# An antibody against a glutaredoxin domain-containing protein

An arginine projects from a helix of this glutaredoxin domain-containing protein from Armatimonadota, offering an antibody both a charged tip to pair with and a long stem to lie against.

Target: MASRITLYGKPNHPDVKRLKREMKVMYVEYDVRDPAEDARARQRLADELGAVPAVPIVEVKRADGDGSVFLVNPDEPTLRQSLYSEDILSITAYWV

Starting antibody Fv: VH: EVQLVQSGAEVKKPGASVKVSCKASGYTFAFYLMHWVRQAPGQGLEWMGRIQPYNGNTNYAQKFQGRVTMTRDTSISTAYMELSRLRSDDTAVYYCARELGDYWGQGTLVTVSS VL: QSVLTQPPSVSEAPRQRVTISCSGSSSNIGSNDVHWYQQLPGKAPKLLIYYNDFRAAGVSDRFSGSKSGTSASLAISGLQSEDEADYYCAAIDNSLRAFVFGGGTKLTVL

Structure prediction before any mutation:
């Protein structure tokens, strides 16, 4: 099943490492893309945000299937709020 | 500063029920799982179940199904574990723990004796 | 009987290295990551290692974890008297749909 979460950023960026750790703790599935090496990822960020930020981006597919929410380097409370609002954590987290 | 503060020790007779509380502070209570884990004297850790405070959904270990009820009151950031039809082998320290156990309550001793 | 098997006790001299094993099955350690907890006498448990080999905040790099197949190991180097504690491994078990602990290992520093 394709992931509803995509993390955009450089693998060694400290905030990418933090976001990966947070999402592993939540037991959510996510894909990782590096805009510096992935032209399609870079284009998607430019189209959706008007720029390719230097900080990590977390894309969350909306629960209703109408596009995505793009979070700019979210802190953990903000990330968790979005994952609950889009019915990701409310469905999957009960096994952890 | 994240804290989990549990209700005080209880002494109960067999057949009674006990309800232990766990008050959270220093974080958004609704967004983090809360687990309940017990430890009988001289024994290891035993997972009882967990609650998702956001929606109240629970998952209980099979051993406790039918005897345990986990609830929460998000308005006061408090989780509850109620164990019914107590027996002497329910004597244990009961802990609440957030997520993978990055924070634990101080423990609540429940003694079940005739 | 614990789902995850640990030796009941281990001992080693100060400044030496000790390992604590945790044996499971394909339904738990074989499919899921392992976490480790330290419990000092009279205290609540404390998370040491999560997701096999990540140290929790404030945990000394003397502690390390690893996983291979259906088994996991916690290593403690430079043993100190303050390391005397009970140590528990844990993982999700897919068959039980539950979080499961090992039986615990008492570490003595002689």
């Amino acid at each position: 099943m394709a992931s509803r979460i995509t993390l955009y950023g450089k693998p060694n960026h400290p905030d990418v490492k933090r976001l990966k750790r947070e999402m592993k703790v939540m037991y959510v599935e996510y894909d990782v893309r590096d805009p510096a090496e992935d032209a399609r990822a870079r284009q998607r960020l430019a189209d959706e945000l008007g720029a390719v930020p230097a900080v990590p981006i977390v894309e969350v597919k909306r629960a209703d299937g109408d596009g995505s929410v793009f979070l700019v380097n979210p802190d953990e409370p903000t990330l968790r709020q979005s994952l609950y609002s889009e019915d990701i954590l409310s469905i999957t987290a009960y096994w952890v | 500063e994240v804290q989990l503060v549990q209700s005080g020790a209880e002494v109960k007779k067999p057949g009674a029920s006990v309800k232990v509380s766990c008050k959270a502070s220093g974080y958004t209570f609704a967004f983090y799982l809360m687990h309940w884990v017990r430890q009988a004297p001289g024994q290891g850790l035993e997972w009882m179940g967990r609650i998702q405070p956001y929606n109240g959904n629970t998952n209980y270990a099979q051993k406790f199904q039918g005897r345990v009820t986990m609830t929460r009151d998000t308005s006061i950031s408090t989780a509850y574990m109620e164990l019914s039809r107590l027996r002497s082998d329910d004597t244990a320290v009961y802990y609440c723990a957030r997520e993978l156990g990055d924070y634990w309550g101080q423990g609540t001793l429940v003694t079940v004796s005739s | 009987q614990s789902v995850l098997t640990q030796p009941p006790s281990v001992s080693e001299a100060p400044r030496q290295r000790v390992t604590i094993s945790c044996s499971g099955s394909s339904s738990n350690i074989g499919s899921n990551d392992v976490h480790w907890y330290q419990q000092l006498p009279g205290k609540a448990p404390k998370l040491l290692i999560y997701y096999n080999d990540f140290r929790a905040a404030g945990v000394s790099d003397r502690f390390s974890g690893s996983k291979s197949g259906t088994s996991a190991s916690l290593a403690i180097s430079g043993l100190q008297s303050e390391d005397e504690a009970d140590y528990y491994c844990a993982a999700i078990d897919n068959s039980l749909r539950a979080f499961v602990f090992g039986g615990g290992t008492k570490l003595t520093v002689l």

All structures and binding changes here are computed predictions, unconfirmed by measurement. Numbering is sequential along each chain. Binder residues are marked VH or VL, and unmarked residues belong to the target.

The arginine, Arg80, initially forms a salt bridge with VH Glu99. Each round modifies the baseline, the best design so far.

## The Arg80 helix and its surroundings

Round 1 tries VH Y32K/Y54G, replacing tyrosines that lie against Glu76 and Arg80, and against Tyr84, respectively. Predicted affinity falls sharply. No reliable binding geometry emerges, plausibly because two aromatic surfaces disappear together.

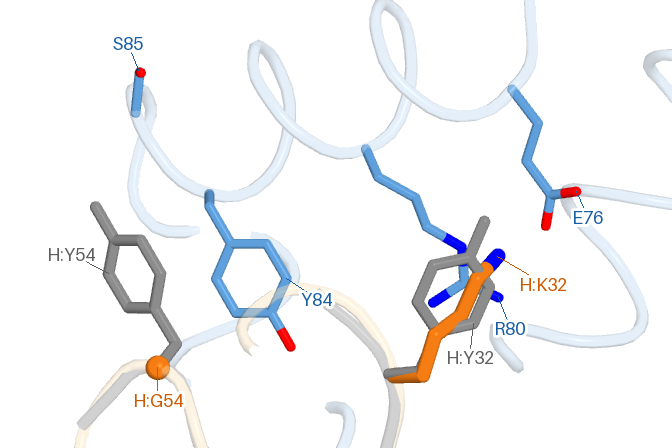
VH Y32K/Y54G is overlaid on the earlier pose near Glu76, Arg80 and Tyr84, with old side chains gray, new ones orange and target residues blue. These views use one predicted model apiece and draw its polar contacts as dashes; only those that persist from model to model count as bonds in the text.

In round 2, VH F31L/Q52N changes a phenylalanine touching Arg80, Gln81 and Tyr84 and a glutamine hydrogen-bonded to the Leu89 backbone. The mutant looks like a wash in the predictions. Leucine keeps those helix contacts and adds Pro77, while asparagine bonds to Tyr84 instead and VH Leu100 leaves Val25. Gains and losses may cancel, and the baseline stands.

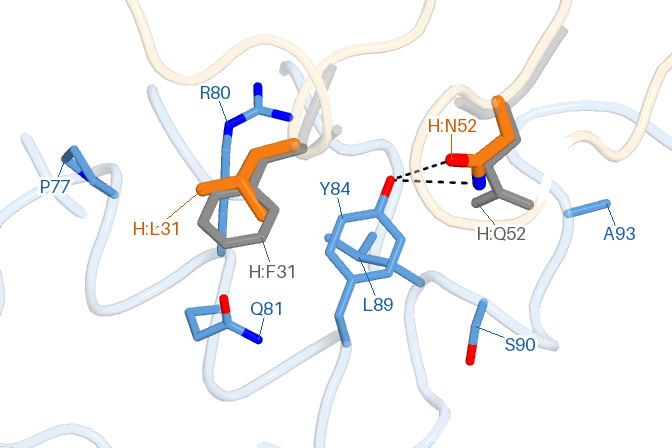
VH F31L/Q52N is shown with Pro77, Arg80, Tyr84 and Leu89.

Round 3 combines VH R50A/L100Q with VL Y50D. The original arginine bonds to the Tyr94 backbone, the leucine touches Val25, and the tyrosine covers Arg21 and Val25. The combination is expected to weaken binding. Alanine meets Trp95 and aspartate pairs with Arg21, but glutamine only grazes Val25. The salt bridge apparently cannot repay the lost packing and hydrogen bonds.

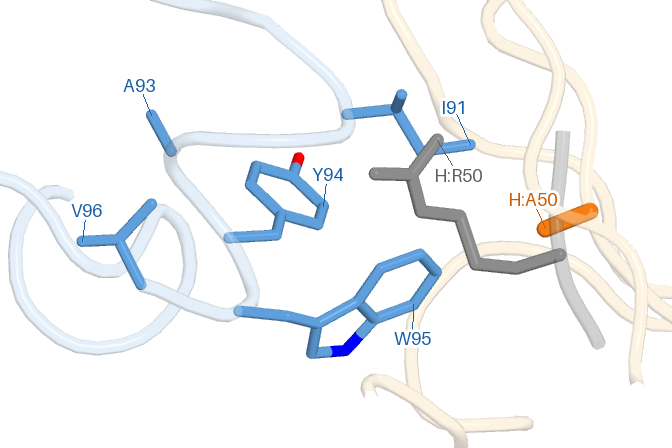
VH R50A appears beside Tyr94 and Trp95.

Round 4, VH L33M/Y54L, alters a leucine without a steady partner and the tyrosine on Tyr84. The variant is predicted to lose much of its affinity. The complex cannot be placed with confidence, so hydrophobicity alone may not substitute for the tyrosine, although methionine could also be responsible.

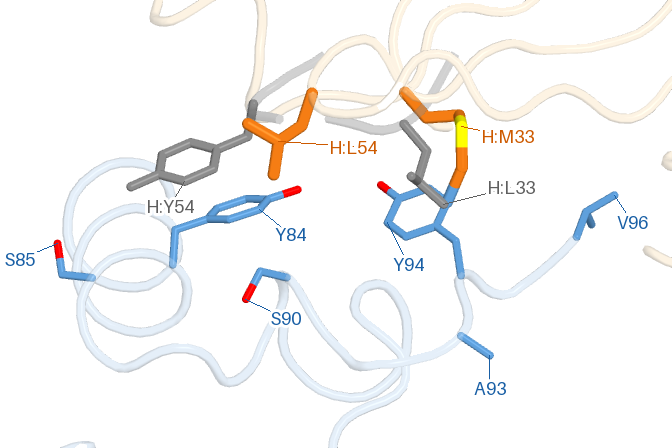
VH L33M/Y54L is drawn with Tyr84, Ser85 and Tyr94.

Round 5 joins VH R50Q/Y54W to VL D33Q, at positions that respectively bond to Tyr94, touch Tyr84 and skim Lys24. Relative to the baseline, the set seems to strongly disfavor the modelled complex. No dependable pose remains to explain why, even with a ring retained at VH 54.

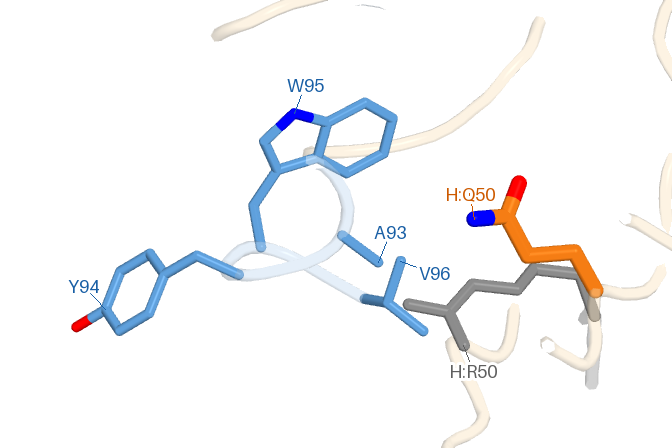
VH R50Q is shown near Tyr94 and Trp95.

Round 6 makes VH Y32F/Y54K, at the tyrosines beside Arg80 and Tyr84, and VL R97K, at the fringe of Trp95. With these mutations, computed affinity drops steeply, and the binder's position becomes uncertain. Four different replacements of VH Tyr54 now accompany large losses, suggesting that it matters, though none is tested alone.

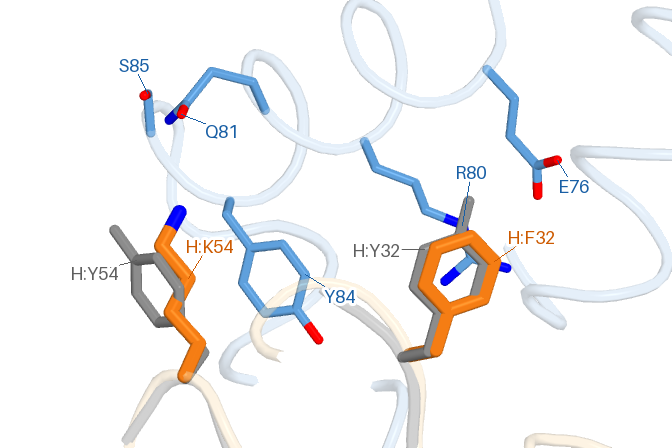
VH Y32F/Y54K is overlaid on the earlier pose beside Glu76, Arg80 and Tyr84.

Round 7, VH F31L/Q52N/P53L, revisits the contacts with the helix and Leu89 and also replaces a proline that has no regular partner. Honestly, the prediction looks like a draw, so the baseline stays. VH Leu31 again reaches Pro77, asparagine only brushes Tyr84 and Leu89, and VH Leu53 makes no lasting contact. Comparison with round 2 suggests that the proline mutation matters little.

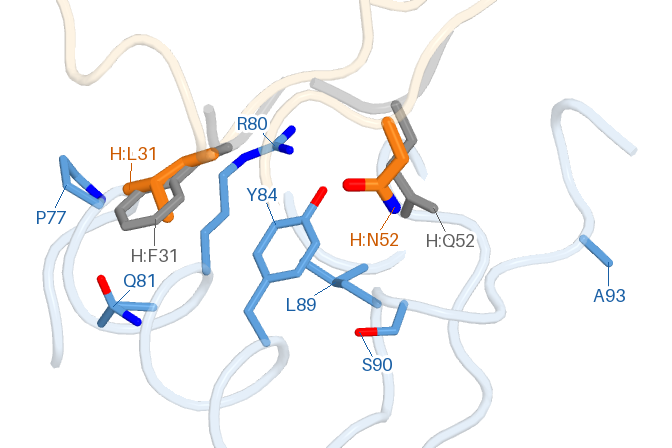
VH F31L/Q52N appears with Pro77, Arg80, Tyr84 and Leu89.

Round 8 brings VH Y32G/L33I and VL Y50P, replacing the tyrosine on Glu76 and Arg80, its unengaged neighbor, and the tyrosine on Arg21 and Val25. These are expected to weaken binding greatly. No convincing complex forms in the model. Glycine and proline remove aromatic surface and may also disturb the backbone.

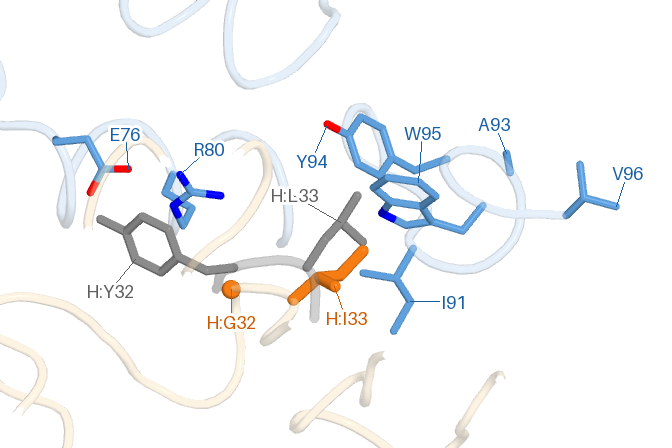
VH Y32G/L33I is drawn with Glu76, Arg80 and Trp95.

In round 9, VH Q52M/E99A removes the side chains that bond to the Leu89 backbone and pair with Arg80. The variant loses substantial predicted affinity and has no well-defined pose. Leaving Arg80 without its countercharge is a plausible cause, but the two mutations cannot be separated.

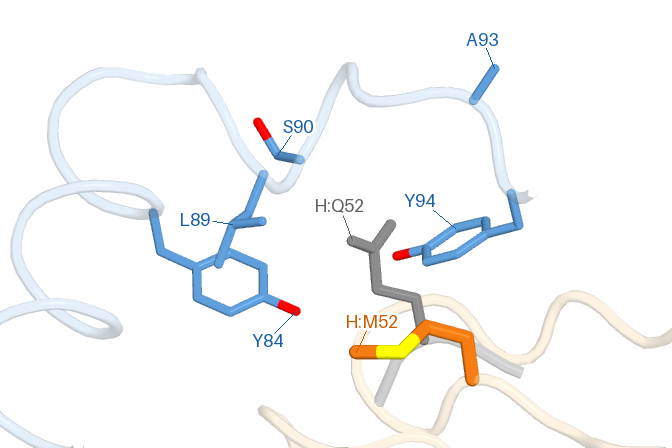
VH Q52M is shown beside Tyr84, Leu89 and Ser90.

## The Lys24–Tyr27 edge and the neighboring VH contacts

Round 10 combines VH F31L, on the Arg80 helix, with VL Y51R/I92L. The VL tyrosine bonds to the Lys24 and Val25 backbones and touches Tyr27, while the isoleucine contacts Tyr27, Trp95 and Val96. Relative to the baseline, the trio is predicted to favor complex formation, and it is carried forward.

Arginine keeps the Lys24 bond and Tyr27 contact, VL Leu92 rests on Trp95 and Val96, and VH Leu31 adds Pro77. New hydrogen bonds join VH Tyr54 to Gln81 and VL Asp33 to Tyr27. The gain may reflect this wider resettling, with no single mutation demonstrably responsible.

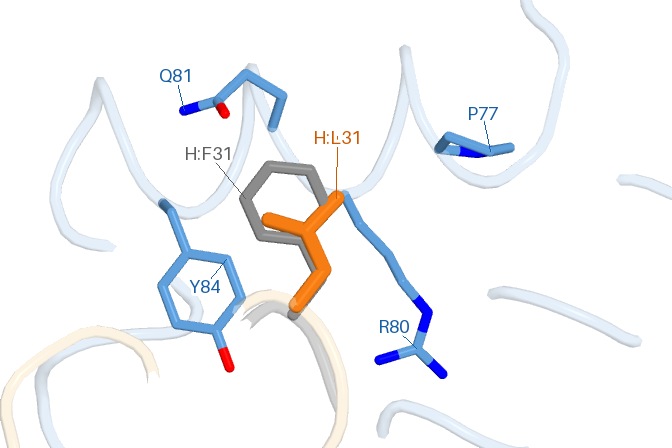
VH F31L appears among Pro77, Arg80, Gln81 and Tyr84.

Round 11 introduces VL N32K/Y50E/A98E, where only the tyrosine has a steady partner, Val25. Predicted affinity falls. Glutamate at VL 50 pairs with Arg21, the other new side chains make glancing contacts, and VL Asp33, His35 and Arg51 lose interactions with Tyr27. As in round 3, an Arg21 salt bridge seems insufficient compensation.

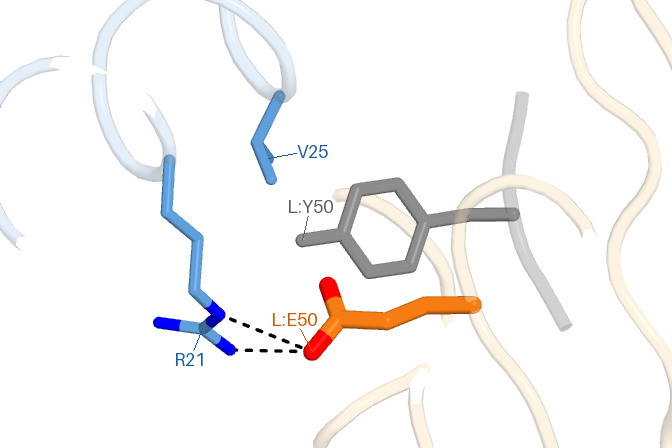
VL Y50E is drawn with Arg21 and Val25.

Round 12 pairs VH Q52L, at the glutamine contacting Tyr84 and Leu89, with VL R51D/F54E, at two residues lying against Lys24. In the predictions, this mutant looks like a long step backward. Leucine still touches Tyr84 and aspartate Lys24, but both positions lose their bonds to the target backbone, glutamate finds no partner, and Tyr27 contacts dwindle. Opposite charge near Lys24 apparently cannot replace that fit.

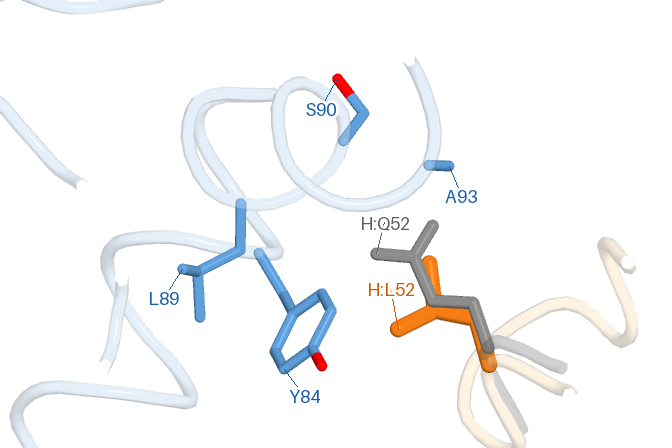
VH Q52L is shown with Tyr84, Leu89 and Ser90.

Round 13, VL N32G/F54L, changes an asparagine without stable contact and the phenylalanine on Lys24. The pair is expected to improve binding and enters the baseline. Glycine remains unengaged and leucine only skims Lys24, so the contacts do not explain the gain.

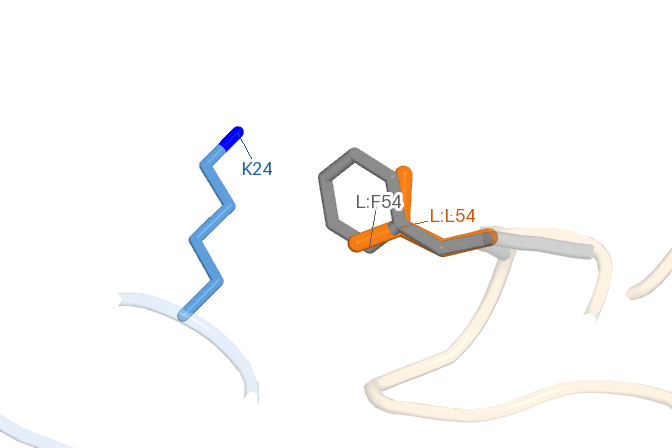
VL F54L appears beside Lys24.

## The Tyr94–Val96 tail and the adjoining helix

Round 14 makes VH A30I and VL A98E/F99H. The VH alanine grazes Tyr84, the VL alanine has no steady partner, and the phenylalanine brushes Val96. The variant gains predicted affinity and becomes the baseline. Histidine settles against Tyr94, while isoleucine stays peripheral and glutamate unengaged. The new ring contact may help, though it is not tested separately.

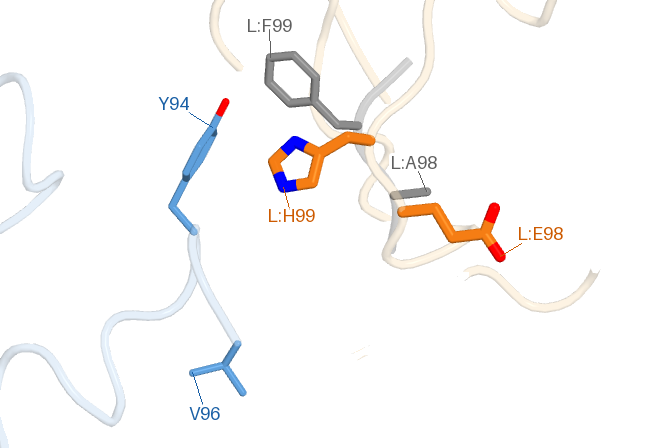
VL A98E/F99H is drawn with Tyr94 and Val96.

Round 15 tries VH L31I/E99Y and VL H99M, replacing the leucine spanning the helix, the glutamate paired with Arg80 and the histidine on Tyr94. Against the baseline, these seem to strongly disfavor the computed complex. No trustworthy arrangement emerges. As in round 9, losing the salt bridge is a reasonable suspect.

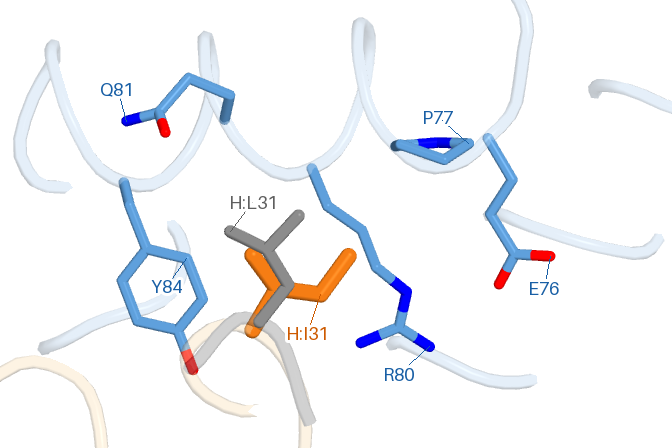
VH L31I is overlaid on the earlier pose near Pro77, Arg80, Gln81 and Tyr84.

In round 16, VH L31T and VL L92Y replace the leucines on the helix and on Tyr94. Modelled affinity falls steeply. Threonine retains Arg80 and Tyr84 but gives up Pro77 and Gln81, while tyrosine meets Trp95 instead of Tyr94. Reduced nonpolar coverage of the helix, extra bulk at the tail, or both may be responsible.

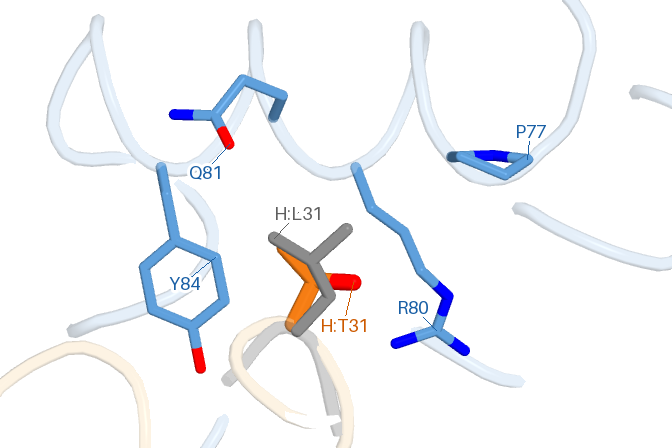
VH L31T is shown with Pro77, Arg80, Gln81 and Tyr84.

Round 17 combines VH Q52H with the reversions VL R51Y/L92I. The glutamine now bonds to the Ser90 backbone, the arginine bonds to Lys24 and Tyr27, and the leucine touches Tyr94. The mutant looks like a major setback in the predictions. Histidine bonds to Tyr84 instead, tyrosine keeps the Lys24 bond, and isoleucine returns to Tyr27, Trp95 and Val96. Tyr27 loses its hydrogen bonds to VL 33 and VL 51, which may contribute.

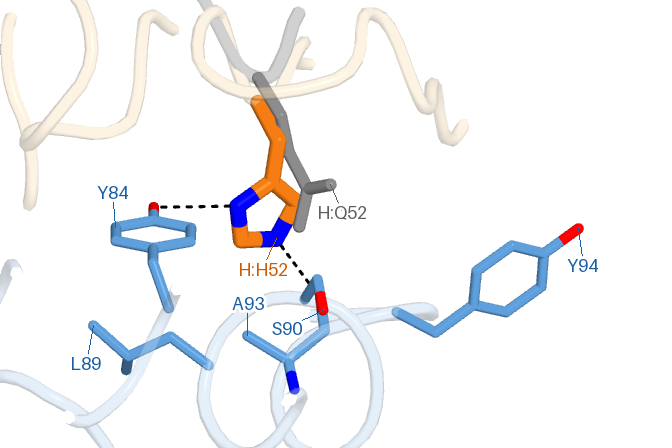
VH Q52H appears beside Tyr84, Leu89 and Ser90.

## The whole interface

The best design comes from round 14 and carries VH A30I/F31L and VL N32G/Y51R/F54L/I92L/A98E/F99H. It is predicted to bind far better than the start, with a confidently modelled interface.

Final design: VH: EVQLVQSGAEVKKPGASVKVSCKASGYTFILYLMHWVRQAPGQGLEWMGRIQPYNGNTNYAQKFQGRVTMTRDTSISTAYMELSRLRSDDTAVYYCARELGDYWGQGTLVTVSS VL: QSVLTQPPSVSEAPRQRVTISCSGSSSNIGSGDVHWYQQLPGKAPKLLIYRNDLRAAGVSDRFSGSKSGTSASLAISGLQSEDEADYYCAALDNSLREHVFGGGTKLTVL

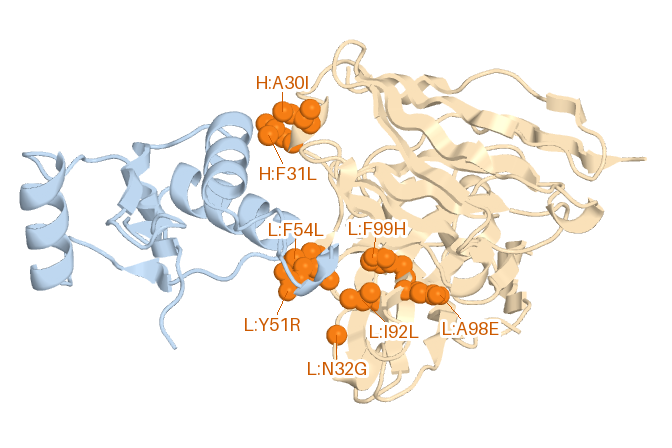
The final complex shows the target in pale blue, the binder in pale orange and side chains differing from the start as orange spheres.

Because mutations arrive in groups, preferences at single positions remain inferences. Along the Arg80 helix, the predictions favor a carboxylate at VH 99, tyrosines at VH 32 and VH 54, and leucine or phenylalanine at VH 31. They also favor hydrogen-bond donors nearby, with arginine at VH 50 and an amide at VH 52.

Around Lys24, Val25 and Tyr27, the favored design offers VL Arg51 and VL Asp33 for hydrogen bonding and VL Tyr50 for packing. VH Leu100 links this edge to the aromatic tail, where VL Leu92 and VL His99 meet Tyr94.

The predictions argue against removing the Arg80 countercharge or the VH tyrosines, placing acids at VL 50 or VL 51 merely because a positive charge is near, and combining a small polar residue at VH 31 with a bulky ring at VL 92.